Target, a bacterial PilZ domain-containing protein: MTSPMERRRFSRITVSLPVEYHTRLPDTDAPFQGQGVLRDISLGGTYFHVDPDTSFQPGQILSLTVFAPLPYLEDTDITHLQATGEVIRFDPPAPNRPQAGVALNFLGDLTFCTTPAQPMF

Starting binder, a nanobody: QVQLQESGGGLVQPGGSLRLSCAASGDISSIAIFGWYRQSPGKQRELVATITSDGFTLHVYSVKGRFTISRENAKNAWYLQMNSLKPEDTGVYYCHANLRSGGYSWGQGTQVTVSS

Computed backbone of the complex, before any changes:
């Protein structure tokens, strides 16, 4: 039985971590990738910030990598997380919030990886 | 194994500048991602900036334009130049490295205090 503390730790974690994403542009089908900053993550989805010049559309599929240091997992051999997800909301930059935001719903299980982390950038 | 040691913290007035250094020893070539993190009193440790071995940088938006991460290969050192400092920047600053060989390393932290 999962404890209330464990459910709380994995239901939603507020965290600031480097991420990389990969996708294909919807109009050209060209590969597109970039960096961002994670804001929160759960087993089912995530919210992360990207450069203000970047945009996504709901329904767009992204591959996401979240790099250590991963809170609550620092006593494990897990080095990064991987997921594929669908954009469910895109928050463009606003005068009071200069970064753009992406809400991503995971299409499969969040993968807890033990291989060495290898950034594309 | 990689060992990391921060230096350069201190007390500074708002609007001032500091330069943090992180000296690395051991298997330096295994560092894939180097980062600065900070922890303010009563808050979770948060990302400040990263630099990859290929030189790509990422700065969180609250420091973009004010802080600059950099690397000096000849000295096996990384830096965080912090300009236009604000009281909100107060905290313990840590360097961190993700390793291609697997695992990671943390420095011990250096205190930055921005106060009148």
């Amino acid at each position: 039985m999962t404890s209330p503390m464990e459910r709380r730790r994995f239901s939603r974690i507020t965290v600031s971590l480097p991420v990389e994403y990969h996708t294909r542009l919807p109009d050209t089908d060209a590969p597109f990738q970039g960096q961002g900053v994670l804001r929160d993550i759960s087993l089912g989805g995530t919210y992360f910030h990207v450069d203000p010049d970047t945009s996504f559309q709901p329904g767009q599929i992204l591959s996401l990598t979240v790099f250590a240091p991963l809170p609550y997992l620092e006593d494990t051999d897990i080095t990064h997380l991987q997921a594929t997800g669908e954009v469910i909301r895109f928050d463009p930059p606003a005068p009071n919030r200069p970064q753009a935001g992406v809400a991503l719903n995971f299409l499969g299980d969040l993968t807890f990886c033990t291989t060495p982390a290898q950034p594309m950038f | 194994q990689v060992q990391l040691q921060e230096s350069g913290g201190g007390l500074v007035q708002p609007g001032g500048s500091l330069r943090l250094s992180c000296a690395a020893s051991g298997d330096i070539s295994s560092i894939a991602i180097f980062g600065w993190y900070r922890q303010s009193p009563g808050k979770q440790r948060e990302l400040v900036a990263t630099i990859t071995s290929d030189g790509f940088t990422l700065h969180v938006y609250s420091v973009k334009g004010r802080f600059t991460i950099s690397r000096e290969n000849a000295k096996n050192a990384w830096y965080l130049q912090m300009n236009s400092l604000k009281p909100e920047d107060t905290g313990v600053y840590y360097c961190h490295a993700n390793l291609r060989s697997g695992g990671y390393s943390w420095g011990q932290g250096t205190q930055v205090t921005v106060s009148s």

The site combined target strands around Pro18 and Val37, a stretch from Phe67 to Glu74, and the tail ending at Phe121. Nanobody CDR1 and CDR2 met the tail, CDR2 also covered the strands, and CDR3 reached target Ala68 and Pro69. From the framework, Leu47 lay on the strands, while Tyr37 and Trp106 rested against target Pro69. Numbering is sequential along each chain and follows no antibody scheme.

All structures and binding outcomes described here were computed, not measured.

## Design 1: all three CDRs

The nanobody received Ile33His, Leu58Asp, His96Gly and Gly102Ser. Ile33 had rested against target Phe67 and Pro119, Leu58 against Pro18, Gln35 and Val37, and His96 against Pro69, while Gly102 only grazed Pro116.

The predicted effect on binding was strongly negative, and no reliable complex emerged. Putting polar groups on hydrophobic surfaces probably cost something, but no single change could be blamed.

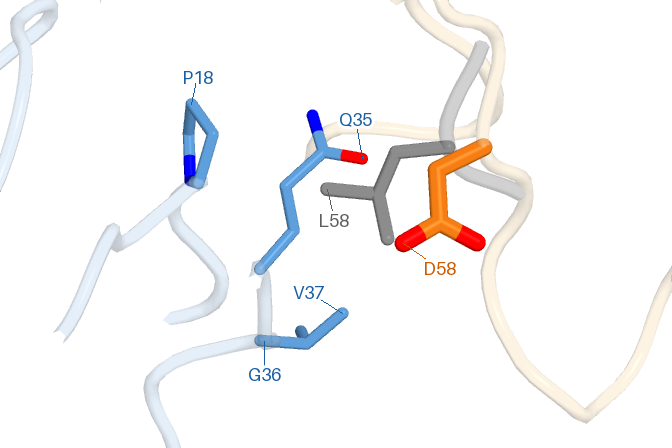
Leu58Asp, overlaid on the earlier pose near target Pro18, Gln35 and Val37, with the old side chain gray, the new one orange and target residues blue. Here and below, any dashes link polar atoms that lie close in one sampled model; some don't hold up in repeat predictions, and the text doesn't count them.

## Design 2: positions 57 and 58

Thr57Asn and Leu58Met altered neighbors in CDR2. Thr57 had brushed target Gln35, and Leu58 had covered Pro18, Gln35 and Val37.

Predicted affinity fell far below that of the current lead, still the starting nanobody, and the binding mode became uncertain. Methionine is hydrophobic but unbranched and flexible, so shape may have mattered, though Asn57 could also have been responsible.

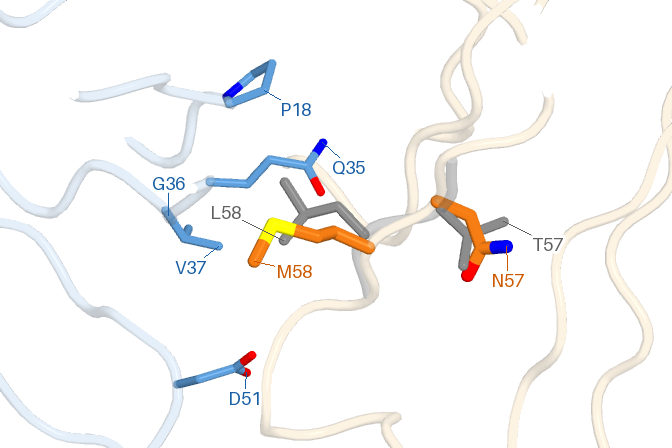
Leu58Met and Thr57Asn, overlaid on the earlier pose near target Pro18, Gln35 and Val37.

## Design 3: position 100

Arg100Leu replaced a charged CDR3 residue that only skimmed target Pro116.

The computed outcome was a large loss of binding, with no dependable placement on the target. So light a contact did not explain the result.

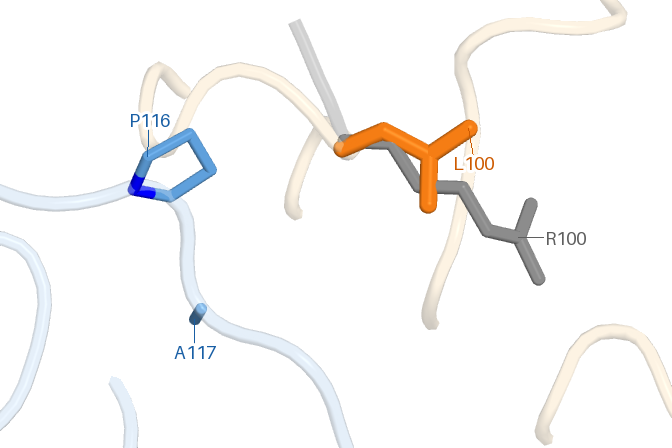
Arg100Leu, overlaid on the earlier pose near target Pro116 and Ala117.

## Design 4: position 104

Tyr104His changed a CDR3 residue that had hydrogen-bonded to the backbone of target Glu74.

The predicted effect on binding was positive, and this design became the current lead. His104 gave up the hydrogen bond but settled against target Ala68, Pro69 and Glu74. The smaller ring probably fitted closer to this loop.

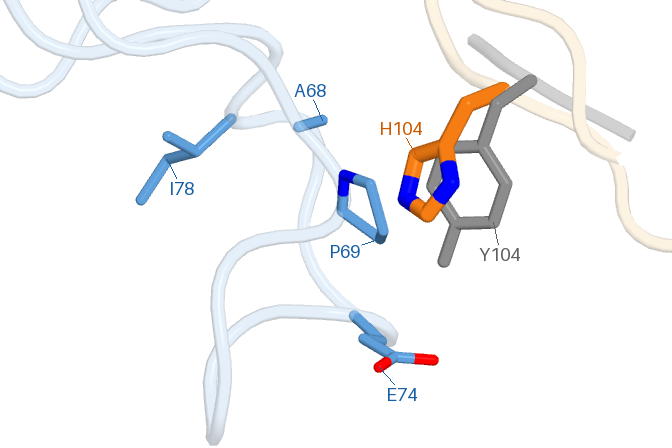
Tyr104His beside target Ala68, Pro69 and Glu74.

## Design 5: positions 56 and 99

Phe56Trp enlarged a CDR2 ring lying against target Phe121, and Leu99Ala shortened a CDR3 residue that brushed Pro116 and Ala117.

Modelled affinity trailed the current lead's by a wide margin. Trp56 still met target Phe121, Ala99 grazed Thr79 and Pro116, and nanobody Gly103 gained a backbone hydrogen bond with target Asp77. However, nanobody Ala32, Asn98 and Trp106 lost contacts with target Pro119, Ala68 and Glu74, respectively, suggesting a wider shift in fit.

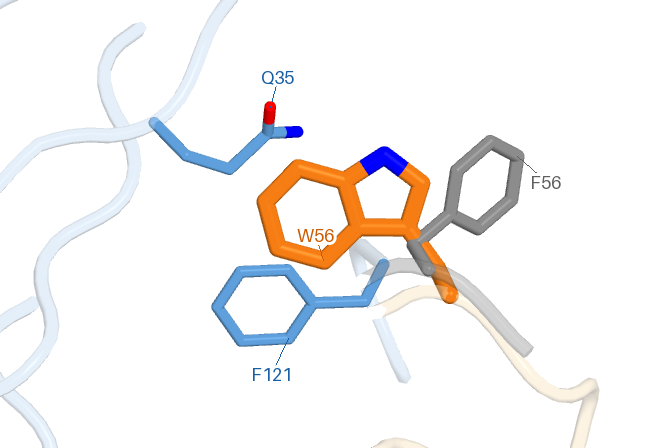
Phe56Trp beside target Gln35 and Phe121.

## Design 6: positions 32 and 102

Ala32Val and Gly102Val added branched side chains to CDR1 and CDR3. Ala32 had sat against target Pro119, and Gly102 had just reached Pro116.

The predicted outcome was a steep loss of binding. Val102 met target Asp77, but Val32 only skimmed the tail. Hydrogen bonds from nanobody Thr52 to target Phe121 and from Trp106 to target Glu74 disappeared. The added bulk may have displaced the tail.

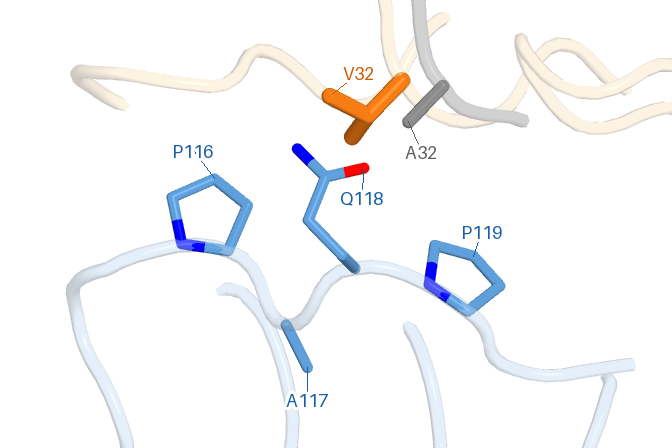
Ala32Val beside target Pro116, Gln118 and Pro119.

## Design 7: positions 33 and 52

Ile33Ala trimmed the CDR1 residue touching target Phe67 and Pro119. Thr52Lys replaced a CDR2 residue that lay against target Phe121 and hydrogen-bonded to its backbone.

The modelled effect on binding was sharply negative. Lys52 formed a salt bridge with target Glu20, but Ala33 merely grazed Phe121. Nanobody Ala32 and Phe56 came away from the tail, and Leu58 left target Val37. One new charge pair apparently could not repay so much lost packing.

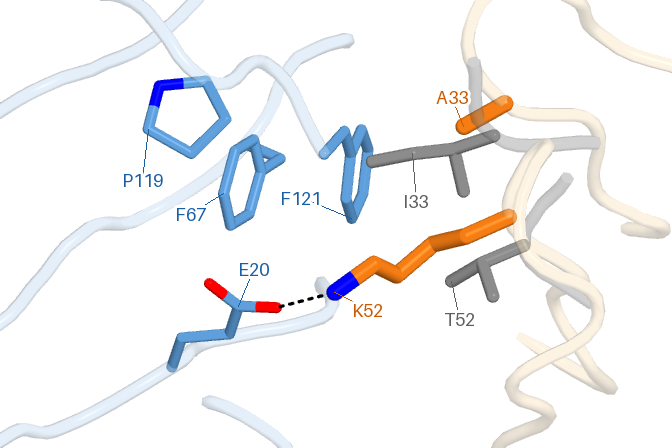
Thr52Lys and Ile33Ala among target Glu20, Phe67, Pro119 and Phe121.

## Design 8: CDR2 and CDR3

Phe56Trp, Leu58Arg and His96Arg came with the reversion His104Tyr. Phe56 had contacted target Phe121, Leu58 the patch of Pro18, Gln35, Gly36 and Val37, His96 Pro69, and His104 Ala68, Pro69 and Glu74.

Computed affinity was far below the current lead's, and no credible complex formed. Two long, charged side chains probably suited these largely nonpolar surfaces poorly, although the four changes could not be separated.

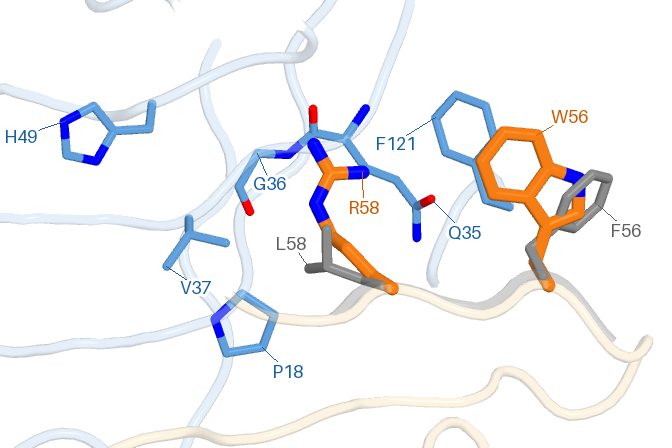
Leu58Arg and Phe56Trp, overlaid on the earlier pose near target Pro18, Val37 and Phe121.

## Design 9: position 52

Thr52Gln lengthened the polar side chain that touched target Phe121 and bonded to its backbone.

The predicted outcome was a loss of binding. Gln52 hydrogen-bonded to target Glu20 and lay against Pro119 and Phe121, and nanobody Asp54 also pressed against Phe121. The backbone hydrogen bond was gone, however, and may have been worth more than these additions.

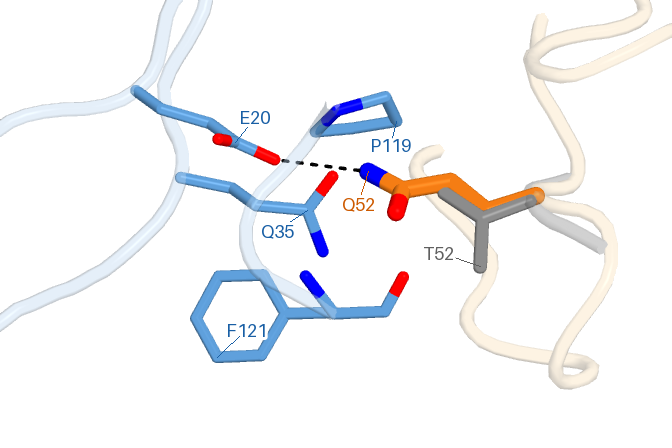
Thr52Gln among target Glu20, Gln35, Pro119 and Phe121.

## Design 10: position 99

Leu99Ala was now made alone, shortening the residue that brushed target Pro116 and Ala117.

Its computed effect on binding was negative. Ala99 grazed target Thr79 and Pro116, while nanobody Thr52 lost its bond to target Phe121 and Asn98 its packing against target Ala68. Leucine may therefore have supported the shape of CDR3. The drop was smaller than in design 5, suggesting that Trp56 had added a cost there.

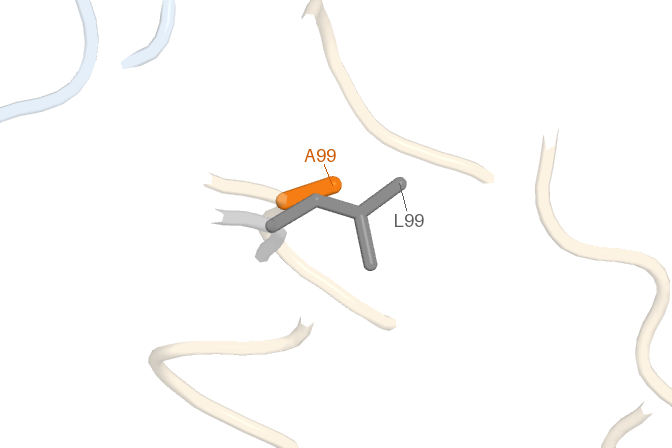
Leu99Ala, with no target residue near enough to be drawn.

## Design 11: positions 54 and 101

Asp54Asn removed a CDR2 charge that, in the current lead, only brushed target Phe121. Ser101Thr altered a CDR3 residue with no steady target contact.

Predicted affinity exceeded that of the current lead, and both changes were carried forward. Asn54 rested against target Phe121 and hydrogen-bonded to its backbone, while Thr101 skimmed Pro116. Phe121 ends the modelled chain, so a neutral neighbor may have avoided repulsion from the terminal carboxylate, though neither change was tested alone.

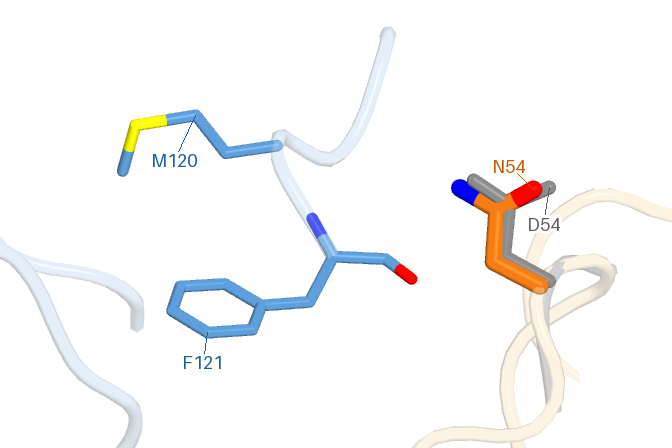
Asp54Asn beside target Met120 and Phe121.

## Design 12: position 52 beside Asn54

Thr52Gln was repeated on the new lead, where Thr52 still touched target Phe121 and bonded to its backbone.

The modelled outcome was again a loss of binding. As before, Gln52 reached target Glu20, Pro119 and Phe121 but lacked the backbone bond. Having Asn54 nearby apparently did not make up for that trade.

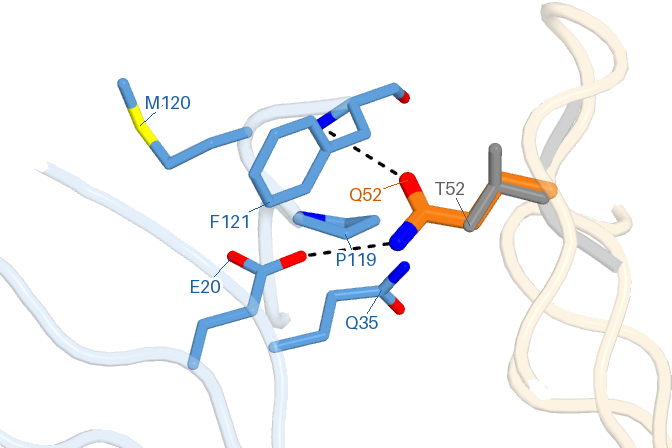
Thr52Gln among target Glu20, Pro119, Met120 and Phe121.

## Design 13: position 56

Phe56Val replaced the aromatic ring lying against target Phe121 with a small branched side chain.

The predicted effect on binding was neutral, and the current lead stayed. Val56 kept the contact, suggesting that a modest hydrophobic surface was enough here.

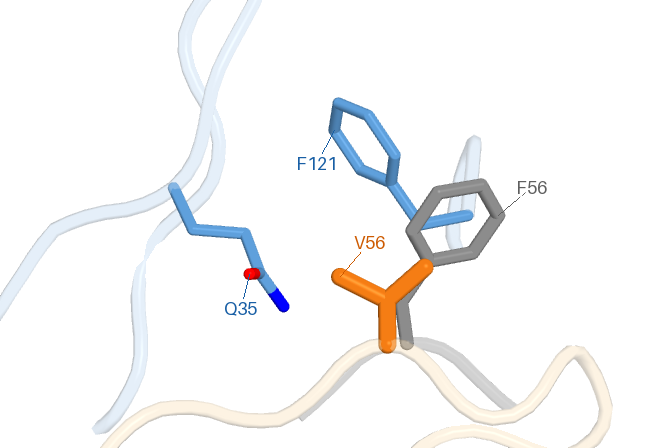
Phe56Val beside target Gln35 and Phe121.

## Design 14: four loop positions

Thr50Asn and Leu58Tyr in CDR2 were combined with Arg100Lys and Gly102Phe in CDR3. Thr50 and Leu58 had shared target Pro18, with Leu58 also covering Gln35 through Val37. Arg100 and Gly102 had only brushed the tail around Pro116.

Expected affinity lagged far behind the current lead's, and the nanobody found no reliable position. Crowding by the two new rings was one possible cause.

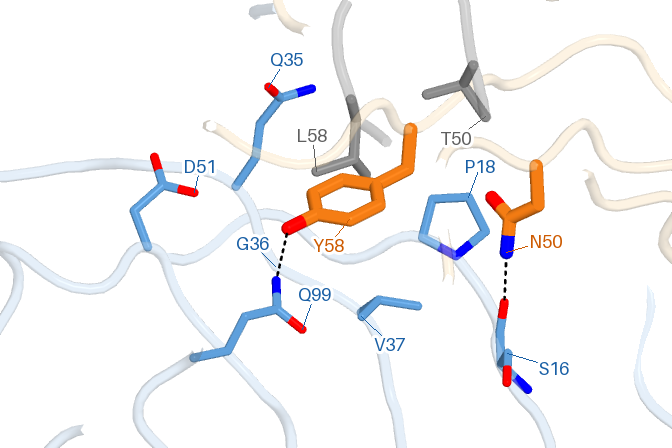
Leu58Tyr and Thr50Asn near target Pro18, Gln35 and Val37.

## Design 15: residues facing the tail

The changes were Ile33Val, Asn54Asp, Arg100Gly and Thr101Ile. Ile33 had contacted target Phe67 and Pro119, Asn54 had bonded to Phe121, and Arg100 and Thr101 had grazed the region around Pro116.

The predicted outcome was a large loss of binding. Val33 kept only target Phe67, Asp54 had no steady partner, and Gly100 and Ile101 skimmed Thr114 and Thr115. Nanobody Asn98 and His104 gained bonds to the backbone of target Thr79 and Glu74, but Ala32 and Thr52 lost hold of the tail. Releasing that segment probably outweighed the gains.

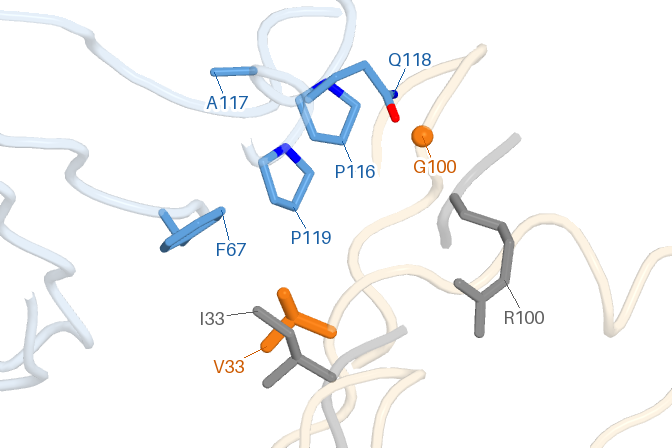
Arg100Gly and Ile33Val near target Phe67, Pro116 and Pro119.

## Design 16: position 58

Leu58Ile moved the branch point of the side chain covering target Pro18, Gln35, Gly36 and Val37.

The computed effect on binding was negative. Ile58 retained only target Gln35, and the salt bridge from nanobody Lys64 to target Asp51 was lost. Since the two isomers are similarly hydrophobic, this patch probably depended on leucine's shape.

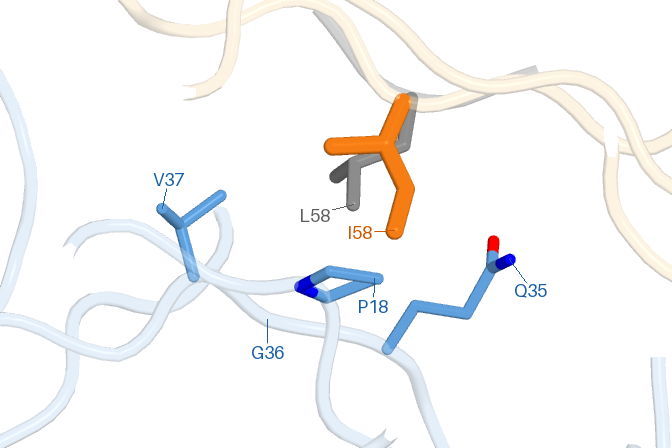
Leu58Ile beside target Pro18, Gln35, Gly36 and Val37.

## Design 17: CDR2 and position 100

Thr52Gln, Asn54Ala and Phe56Val were combined with Arg100Ser. All three old CDR2 residues had touched target Phe121, with Thr52 and Asn54 bonding to its backbone. Arg100 had skimmed Pro116 through Gln118.

Modelled affinity surpassed that of the current lead, and all four changes were kept. Gln52 now hydrogen-bonded to target Glu20, Gln35 and the Phe121 backbone. Ala54 and Val56 each bonded to that backbone through their own, and Gln52 and Val56 also lay against Phe121. Ser100 grazed target Pro116, and His104 lost its contact with target Glu74.

Smaller neighbors may have let the tail nestle into CDR2, so that glutamine no longer sacrificed the backbone bond. Ser100 also showed that arginine was dispensable in this setting. The credit belonged to the combination.

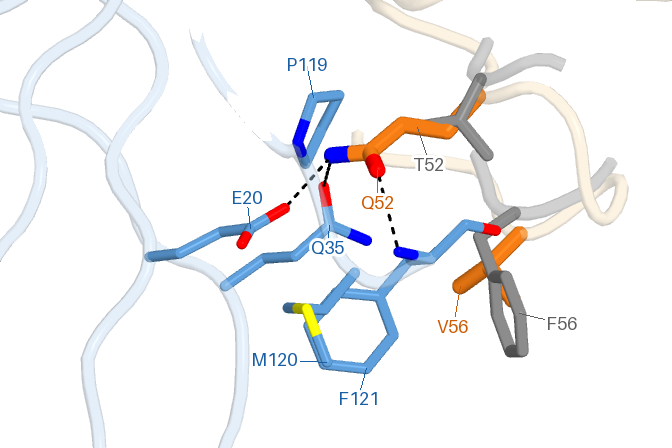
Thr52Gln and Phe56Val among target Glu20, Gln35 and Phe121.

## Design 18: positions 52 and 98

The reversion Gln52Thr came with Asn98Lys in CDR3. Gln52 had bonded to target Glu20, Gln35 and Phe121, while Asn98 had rested against Ala68 and bonded to its backbone.

The predicted outcome was a severe loss of binding, with no trustworthy complex. Threonine had worked in earlier leads, which cast suspicion on Lys98, but the reshaped CDR2 may also have needed glutamine.

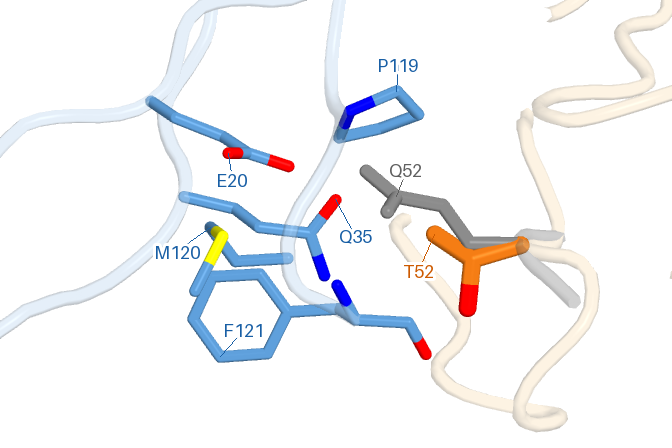
Gln52Thr, overlaid on the earlier pose near target Glu20, Gln35 and Phe121.

## The resulting nanobody

Design 17 was the best overall, with a confidently modelled interface and predicted binding far better than at the start. It differed from the starting nanobody by Thr52Gln, Asp54Ala, Phe56Val, Arg100Ser, Ser101Thr and Tyr104His.

Final sequence: QVQLQESGGGLVQPGGSLRLSCAASGDISSIAIFGWYRQSPGKQRELVATIQSAGVTLHVYSVKGRFTISRENAKNAWYLQMNSLKPEDTGVYYCHANLSTGGHSWGQGTQVTVSS

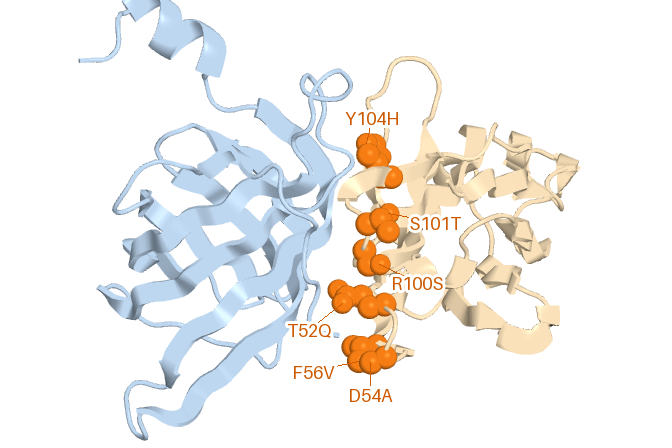
The whole final complex, with the target pale blue, the nanobody pale orange and the side chains that differ from the start as orange spheres.

## What this target wants

On the target's strands, the predictions favored leucine at nanobody position 58, over Pro18 and Val37; even isoleucine fell short. Nanobody Leu47, Thr50 and Val60 completed this patch, with Lys64 pairing with target Asp51 nearby.

At the tail, they favored small Ala32 and hydrophobic Ile33 against target Pro119, and a CDR2 that hydrogen-bonded to the Phe121 backbone. Uncharged residues at 54 and a compact hydrophobic one at 56 suited this role. Gln52 also reached target Glu20 and Gln35, but was favored only alongside Ala54, Val56 and Ser100.

Around target Ala68 and Pro69, the predictions favored histidine over tyrosine at nanobody position 104. Every lead also kept the rings of Tyr37, His96 and Trp106 there, along with the hydrogen bond from Asn98.

They argued against leucine at 100 and alanine at 99, although both positions made little contact. Less certainly, since these came in combinations, they disfavored charges at 58, 96 and 98 and extra bulk at 32, 56 and 102. New polar contacts generally did not pay when the hold on the target's tail was weakened.